The target is a Bacteroidota toxin of the RelE/ParE family, part of a type II toxin-antitoxin system. The binding site includes a strand, Thr5 to Val8, and neighbouring helical surface. The binder is a 122-residue nanobody, numbered sequentially rather than by an antibody scheme.

Target sequence: MKRYTVVVSQTAERELSKLPARTVERIINVLKSLEQNPRPVSCRKLKGYKNLWRFRIGDYRVIYSIDDIILLVDVREAGHRKDIYNKL

Starting nanobody: QVQLVESGGGLVQPGGSLRLSCAASGFTGKGIAMGWYRQAPGKQRELVARFYSGGDTDYADSVKGRFTISGDNAKNTVYLQMNSLKPEDTAVYYCNAWTPLGPDINIYVEYWGQGTQVTVSS

Modelled complex:
């Protein structure tokens, strides 16, 4: 069974630090699960973008990419819906 | 504020050697891995070598036997000794570090340096 390393960009880490503690806890639980399965049914691939995936927790979205060769999940953004697609 | 500062890049002839250094500052905790990636014009950034705080290392196949990564865990510094350099090694070399997002969490924050140019040409 392959295990992915989950890393968070500096941008995403700063965004997480601004969120309510319970929301962060829920986001972290999903991120932990990506180690075992980076493409769970609750996530969606973003159309029109190269190799980006998203999951939602309330009004917040988390954007990440997957590299299956080096087994890496790279969390790019974590924030309120208003700012995601215009900066990718 | 975590910052990574690369040094040691430059112009060198084929067959020559360079030693890259990367010093990390502003860590509030201990880093668990530091390494080097490179990006040549028109290519994607690729892993060159990674040094783990436990002493393990990873190398890209293209540099095995020529490059050696080493680290000083107490100083959050990593070195890349590059020997037998080839024109194909020409790239911007970026320092990279992973540190835990929090205590007892198997998720890491990834930091990047600004890069140092290595050019191998006669």
């Amino acid at each position: 069974m392959k295990r992915y390393t989950v890393v968070v960009s500096q941008t995403a880490e700063r965004e997480l630090s601004k969120l309510p503690a319970r929301t962060v806890e829920r986001i972290i639980n999903v991120l932990k699960s990506l180690e075992q399965n980076p493409r769970p049914v609750s996530c969606r691939k973003l159309k029109g973008y190269k190799n980006l995936w998203r999951f939602r927790i309330g009004d917040y979205r988390v954007i990440y990419s997957i590299d299956d060769i080096i087994l890496l999940v790279d969390v790019r953004e974590a924030g309120h819906r208003k700012d995601i697609y215009n900066k990718l | 504020q975590v910052q990574l500062v690369e040094s040691g890049g430059g112009l060198v002839q084929p067959g020559g050697s360079l030693r890259l250094s990367c010093a990390a500052s502003g860590f509030t905790g201990k880093g668990i891995a530091m390494g080097w990636y490179r990006q040549a014009p028109g290519k994607q950034r690729e892993l060159v070598a990674r040094f783990y705080s436990g002493g393990d290392t990873d190398y890209a196949d293209s540099v095995k036997g020529r490059f050696t990564i080493s680290g000083d865990n107490a100083k959050n510094t990593v070195y890349l000794q590059m020997n037998s350099l080839k024109p194909e090694d020409t790239a911007v070399y970026y320092c990279n570090a992973w540190t835990p997002l929090g205590p007892d969490i198997n998720i890491y924050v990834e930091y990047w340096g600004q890069g140092t140019q290595v050019t191998v040409s006669s």

At the start, the nanobody binds through its CDR3 loop, whose backbone hydrogen-bonds to that of target Val6 and Val8. Every structure and change in binding here is computed, not measured. Each round is built on, and compared with, the best design so far.

## Round 1

Binder Ile105 grazes target Lys32, Tyr108 lies on Thr5 and pairs backbones with Val6 and Val8, Val109 meets Glu13, and Tyr111 meets Gln10. What is the binding outcome of Ile105Met, Tyr108Asp, Val109Tyr and Tyr111Asp?

Prediction: Impaired binding. The nanobody takes a different pose, with Met105 on target Val7, Asp108 against Ile28 and Lys32, and no steady contact from Tyr109 or Asp111. Losing the backbone pairing at 108 probably contributes.

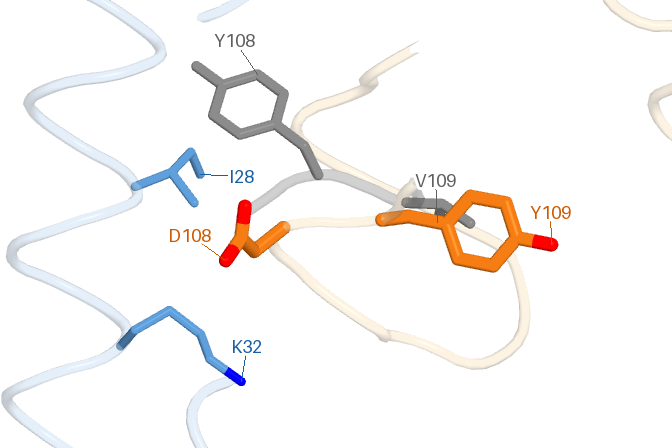
Tyr108Asp and Val109Tyr near target Ile28 and Lys32, with the old binder laid onto the new pose (old side chains gray, new orange, target residues blue). Throughout, dashed lines are the polar contacts of just the one model drawn; a bond that most other predictions lack is treated as absent in the text.

## Round 2

Binder Leu101 brushes target Glu13 and Ile28, and Ile105 brushes Lys32. Is binding worse or better with Leu101Val and Ile105Val?

Prediction: Worse. Val105 packs against target Lys32 and binder Asn106 reaches target Glu35, but Val101 holds no steady contact. Valine may be too short there.

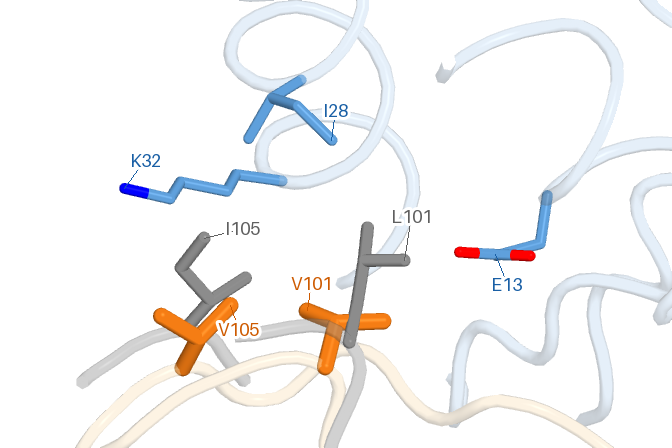
Leu101Val and Ile105Val with target Glu13, Ile28 and Lys32.

## Round 3

Binder Leu101 lightly touches target Glu13 and Ile28, while Tyr108 lies along the target strand. Is there any benefit from Leu101Phe and Tyr108Met?

Prediction: None; they are a major liability. No reliable pose emerges, so contacts cannot say which replacement is responsible.

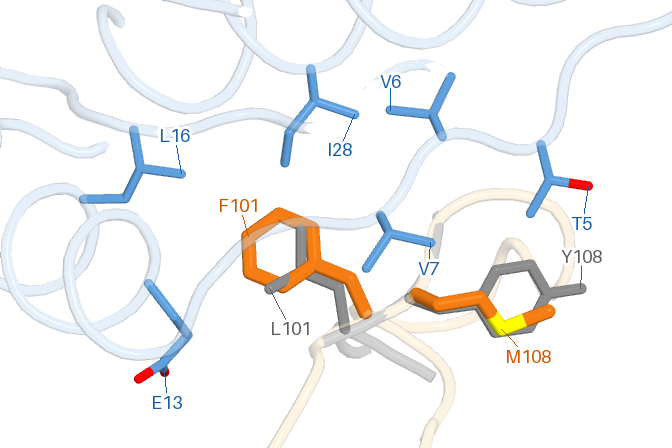
Leu101Phe and Tyr108Met with target Thr5 to Val7, Glu13, Leu16 and Ile28.

## Round 4

Binder Glu110 rests on target Val7 and pairs backbones with Val8, close to the like-charged Asp74. Binder Tyr111 rests on target Gln10. How do Glu110Arg and Tyr111Thr affect recognition?

Prediction: Recognition looks essentially the same, and neither is kept. Arg110 retains its strand contacts and adds a salt bridge to target Asp74, Thr111 still meets Gln10, and binder Ile105 settles on target Lys32. The better charge match may be offset by losing the tyrosine ring.

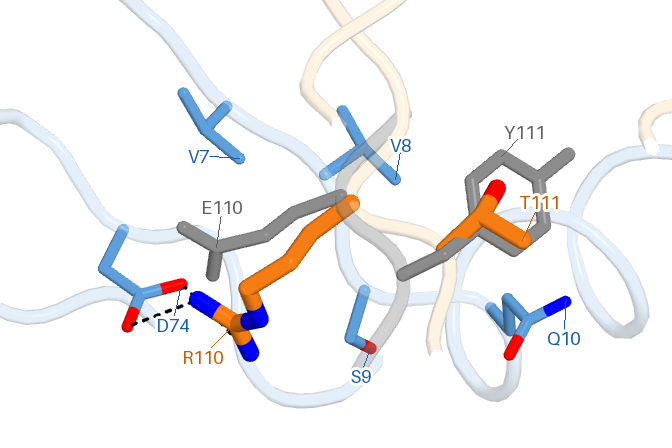
Glu110Arg and Tyr111Thr with target Val7 to Gln10 and Asp74.

## Round 5

Binder Tyr108 covers target Thr5 and bonds to the backbone of Val6 and Val8, and Tyr111 covers Gln10. Do Tyr108Lys and Tyr111Thr compromise binding?

Prediction: Yes, binding is compromised. Lys108 keeps only the bond to target Val8, and Thr111 hardly reaches Gln10. A flexible lysine probably sits on the strand less well than a flat ring.

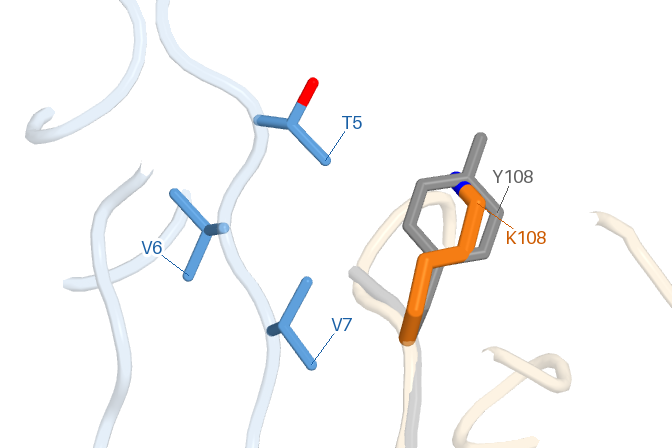
Tyr108Lys with target Thr5, Val6 and Val7.

## Round 6

Binder Trp98 spans target Thr5, Val7 and Leu72, Ile105 grazes Lys32, Ile107 sits among Val6, Ile28 and Leu31, and Val109 meets Glu13. Do Trp98Leu, Ile105Thr, Ile107Val and Val109Ile reduce affinity?

Prediction: Yes, affinity seems to decrease. In a shifted pose, Thr105 hydrogen-bonds to target Glu35, Val107 meets Val6, Leu31 and Lys32, and Ile109 stays on Glu13. Leu98 only skims target Val7, so the loss of tryptophan's broad surface is the likeliest cost.

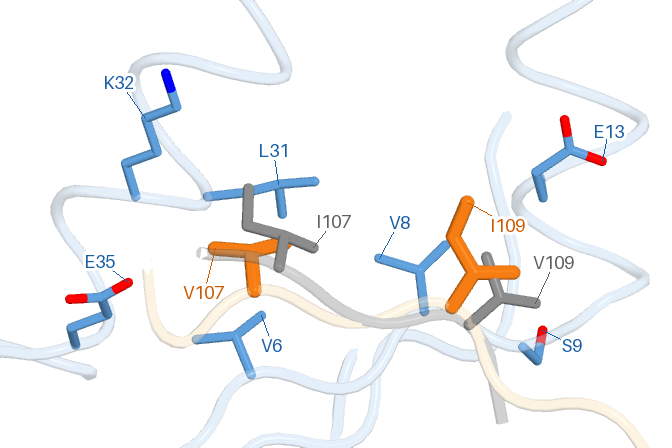
Ile107Val and Val109Ile with target Val6, Val8, Glu13, Leu31 and Lys32.

## Round 7

Binder Gly102 makes no steady contact, and Val109 rests on target Glu13. What is the binding outcome of Gly102Arg and Val109Ile?

Prediction: Improved binding, and this becomes the best design so far. Arg102 forms a salt bridge with target Glu25 and packs on Ile28, which binder Ile107 leaves. Ile109 stays on target Glu13. Arginine plausibly suits the helix, offering a charged tip for the acid and a long stem for the hydrophobic neighbour.

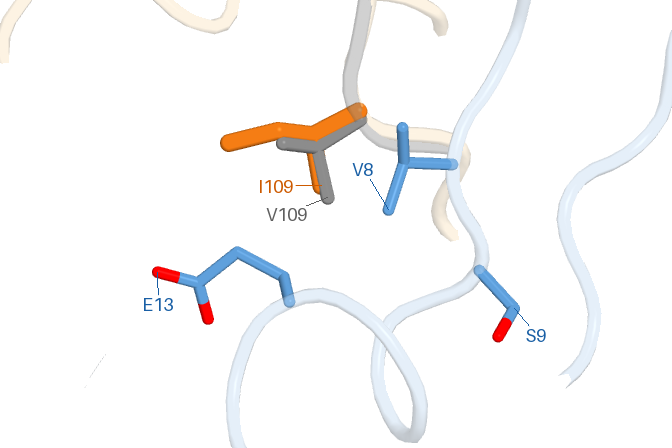
Val109Ile with target Val8, Ser9 and Glu13.

## Round 8

Binder Arg102 engages target Glu25 and Ile28, while Asn106 grazes Arg3, Val6 and Glu35. Is binding worse or better with Arg102Tyr and Asn106Leu?

Prediction: Worse. Tyr102 still packs on target Ile28, and Leu106 only brushes Val6 and Glu35. Binder Ile105 and Ile107 gain some packing, which apparently cannot make up for the missing salt bridge.

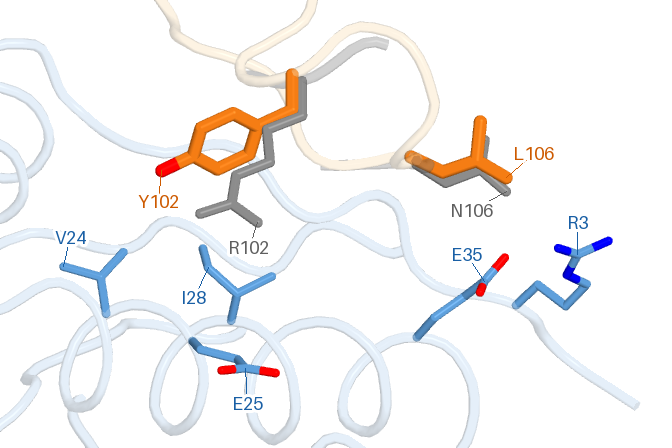
Arg102Tyr and Asn106Leu with target Arg3, Glu25, Ile28 and Glu35.

## Round 9

Binder Tyr108 lies on target Thr5, its backbone paired with the strand, and Tyr111 lies on Gln10. Is there any benefit from Tyr108Asn and Tyr111Gln?

Prediction: None; they are a liability. Asn108 keeps the pairing, adds a hydrogen bond to the target Val6 backbone and trades Thr5 for Val7. Gln111 hydrogen-bonds to target Gln10. Such bonds compete with water and may be worth less than the two rings.

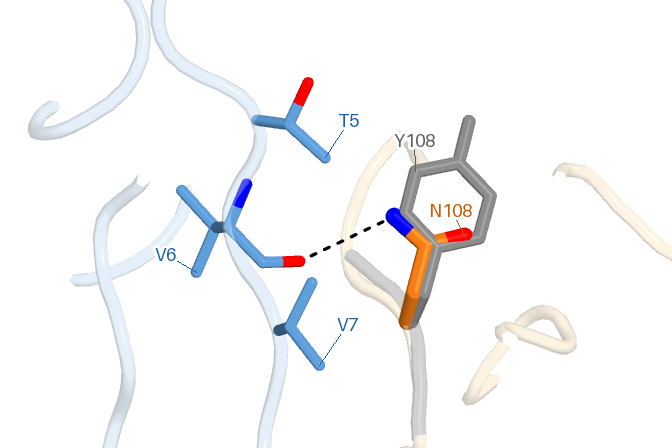
Tyr108Asn with target Thr5, Val6 and Val7.

## Round 10

Binder Glu110 contacts target Val7 and Val8 near Asp74, and Tyr111 contacts Gln10. How do Glu110Trp and Tyr111Trp affect recognition?

Prediction: Recognition suffers badly. Trp110 keeps its strand contacts and also reaches target Leu72, while Trp111 stays on Gln10. The contacts do not explain the loss, though two bulky rings may be hard to accommodate.

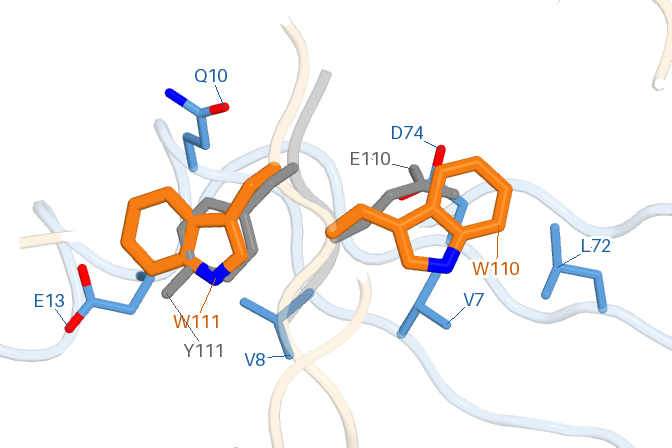
Glu110Trp and Tyr111Trp with target Val7, Val8, Gln10, Leu72 and Asp74.

## Round 11

Binder Trp98 covers target Thr5, Val7 and Leu72, Arg102 holds Glu25 and Ile28, Ile109 meets Glu13, and Glu110 meets Val7 and Val8. Do Trp98Ile, Arg102Glu, Ile109Leu and Glu110Tyr compromise binding?

Prediction: Yes, severely, and no dependable pose is found. An acid at 102 could repel target Glu25, but the four effects cannot be separated.

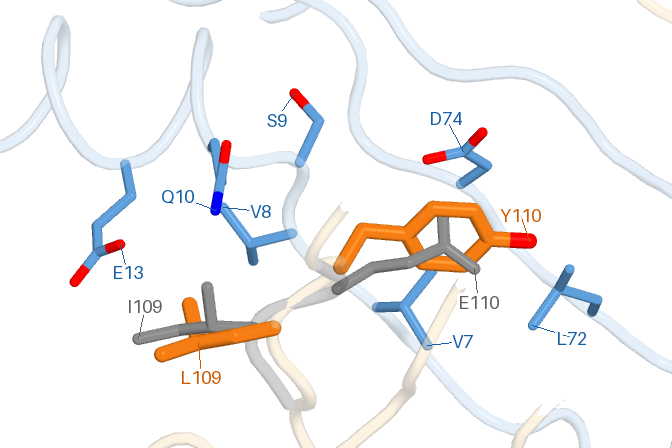
Ile109Leu and Glu110Tyr with target Val7 to Gln10, Glu13, Leu72 and Asp74.

## Round 12

Binder Arg102 engages target Glu25 and Ile28, and Tyr111 rests on Gln10. Do Arg102Asn and Tyr111Asp reduce affinity?

Prediction: Yes, affinity seems to fall sharply. Asn102 has no steady partner, Asp111 sits near the negative target Glu13, and binder Glu110 slips off target Val7. Lost attraction and new repulsion probably add up.

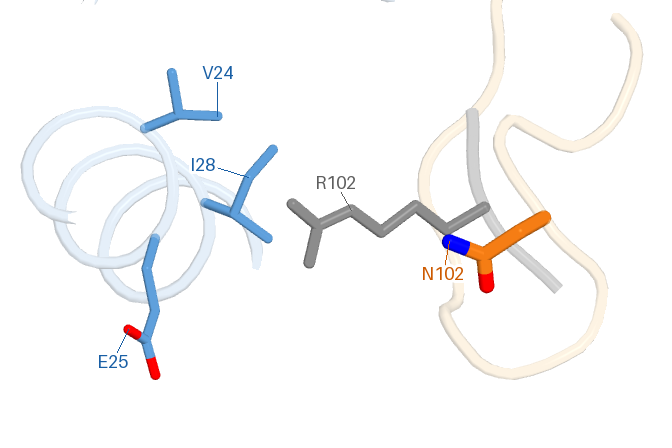
Arg102Asn with target Val24, Glu25 and Ile28.

## Round 13

Binder Arg102 reaches target Glu25 and Ile28, while Asn106 skims Arg3, Val6 and Glu35. What is the binding outcome of Arg102His and Asn106Phe?

Prediction: Greatly impaired binding. His102 makes no lasting contact, Phe106 only grazes target Val6, and binder Ile107 loses its contact with target Lys32. Histidine, shorter and mostly uncharged, seems a poor substitute for arginine.

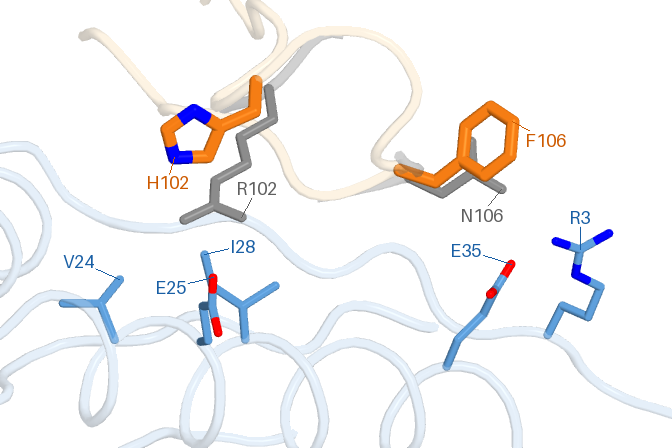
Arg102His and Asn106Phe with target Arg3, Glu25, Ile28 and Glu35.

## Round 14

Binder Ile105 now brushes target Ile28, and Tyr111 lies on Gln10. Is binding worse or better with Ile105Ser and Tyr111His?

Prediction: Worse. Ser105 has no steady contact, and His111 hydrogen-bonds to target Gln10. As in round 9, a polar bond may not repay the lost packing.

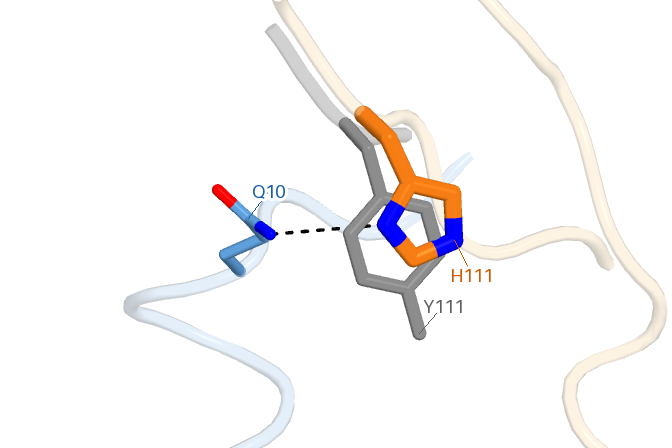
Tyr111His with target Gln10.

## Round 15

Binder Gly31, in CDR1, has no steady contact, while Ile107 sits against target Val6, Leu31 and Lys32. Is there any benefit from Gly31Ile and Ile107Val?

Prediction: Yes, a benefit, and both carry forward. Val107 keeps the same three partners and binder Ile31 gains none, so the contacts leave the improvement unexplained.

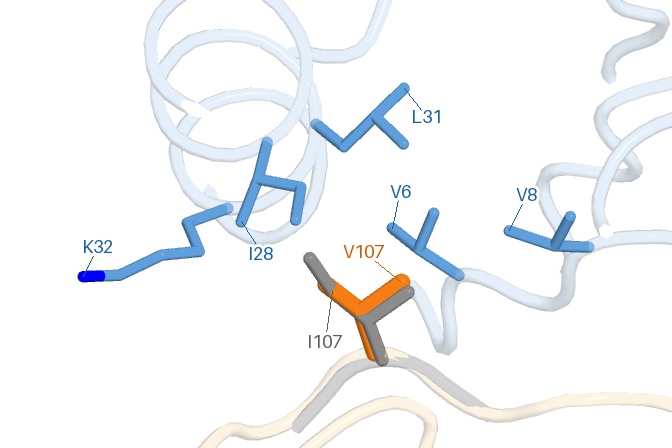
Ile107Val with target Val6, Val8, Ile28, Leu31 and Lys32.

## Round 16

Binder Trp98 covers target Thr5, Val7 and Leu72, Ile105 grazes Ile28, Tyr108 lies on Thr5 along the strand, and Tyr111 meets Gln10. How do Trp98Leu, Ile105Val, Tyr108Lys and Tyr111Trp affect recognition?

Prediction: Recognition suffers greatly. Val105 packs on target Ile28 and Lys32, and Trp111 stays on Gln10. However, Leu98 merely brushes target Val7 and Lys108 keeps only its backbone bonds. Stripping both rings from the strand probably outweighs the gains.

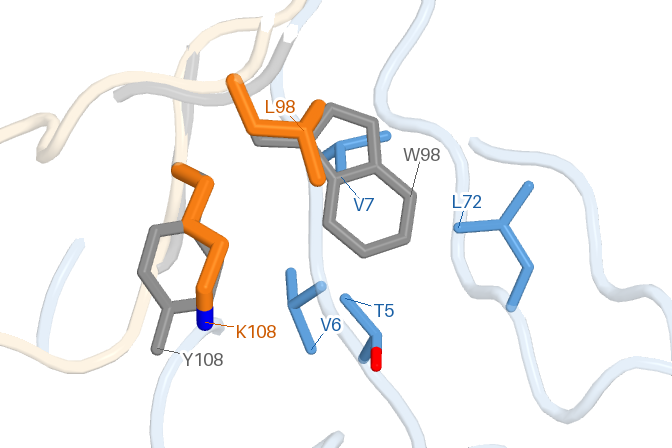
Trp98Leu and Tyr108Lys with target Thr5, Val6, Val7 and Leu72.

## Round 17

Binder Asp58, in CDR2, has no steady contact, Ile105 grazes target Ile28, Asn106 grazes Val6 and Glu35, and Glu110 lies on the strand near Asp74. Do Asp58Tyr, Ile105Leu, Asn106Thr and Glu110Ser compromise binding?

Prediction: They don't; they strengthen it, and all four carry forward. Tyr58 brushes target Ile70, Leu105 packs on Ile28 and Lys32, and Thr106 hydrogen-bonds to Glu35. Ser110 keeps its strand contacts without a like charge beside target Asp74, and binder Tyr108 extends to target Val7. Any of these may contribute.

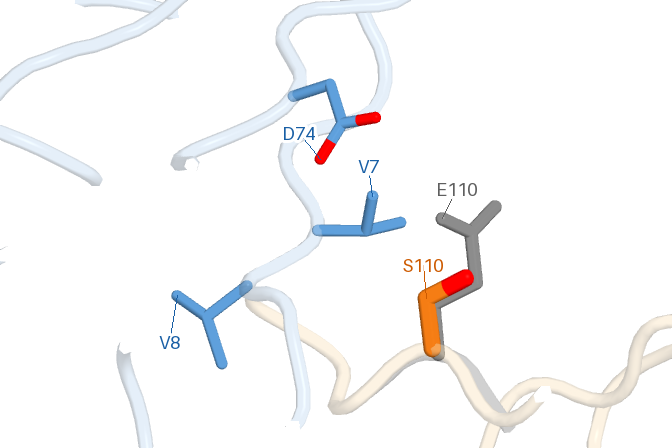
Glu110Ser with target Val7, Val8 and Asp74.

## Round 18

Binder Leu101 now packs on target Ile28, and Ser110 meets Val7 and the Val8 backbone. Do Leu101Gly and Ser110Ala reduce affinity?

Prediction: Yes, affinity seems to drop steeply, and the pose becomes uncertain. Glycine removes a hydrophobic side chain and may loosen the loop, though losing the serine hydroxyl could also matter.

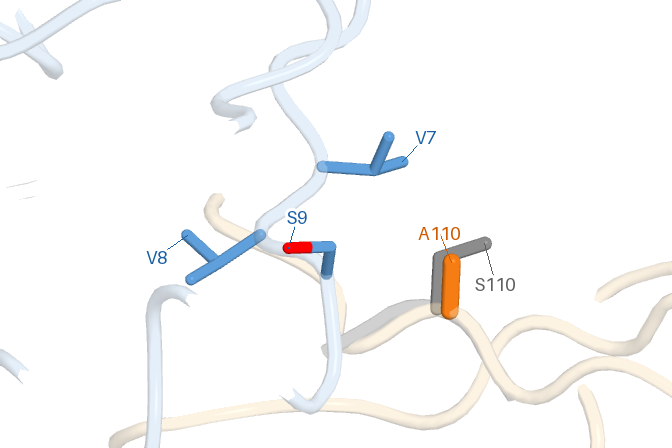
Ser110Ala with target Val7, Val8 and Ser9.

## Round 19

Binder Gly29 has no steady contact, Trp98 covers target Thr5, Val7 and Leu72, Thr106 bonds to Glu35, and Val107 meets Val6, Leu31 and Lys32. What is the binding outcome of Gly29Tyr, Trp98Leu, Thr106Ser and Val107Ile?

Prediction: Greatly impaired binding. Tyr29 finds no partner and Ile107 keeps the same three, but Leu98 holds only target Val7 and Ser106 loses the Glu35 bond. Binder Leu101 also leaves target Ile28, and Tyr108 leaves Val7. These scattered losses probably accumulate.

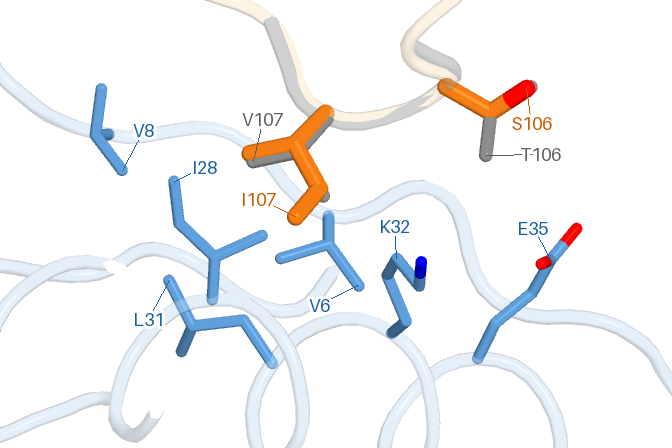
Thr106Ser and Val107Ile with target Val6, Ile28, Leu31, Lys32 and Glu35.

## What the target wants

The best design overall comes from round 17. It carries Gly31Ile, Asp58Tyr, Gly102Arg, Ile105Leu, Asn106Thr, Ile107Val, Val109Ile and Glu110Ser, and is predicted to bind far better than the start, with a confidently modelled interface.

Final nanobody: QVQLVESGGGLVQPGGSLRLSCAASGFTGKIIAMGWYRQAPGKQRELVARFYSGGDTYYADSVKGRFTISGDNAKNTVYLQMNSLKPEDTAVYYCNAWTPLRPDLTVYISYWGQGTQVTVSS

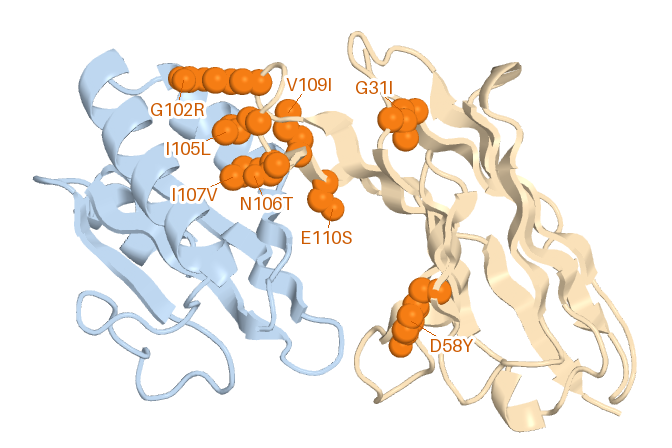
The final complex, with the target pale blue, the binder pale orange and side chains that differ from the start as orange spheres.

No replacement is tested alone, so preferences at single positions are inferences. Along the target strand, the predictions favor backbone pairing from binder positions 108 and 110, with Trp98 and Tyr108 spread over target Thr5 and Val7. They favor a small, uncharged serine at 110, aliphatic Ile109 against target Val8 and Glu13, and Tyr111 on target Gln10. Framework Leu47 adds packing on target Ile70.

Along the helical face, they favor arginine at 102 for target Glu25, leucines at 101 and 105 around target Ile28, threonine at 106 for target Glu35, and a compact valine at 107 against target Val6, Leu31 and Lys32.

They disfavor giving up the rings at 98 and 108, the leucine at 101 or the positive charge at 102. Bulky aromatics at 110 and an acid at 111 also appear only in designs predicted to bind worse.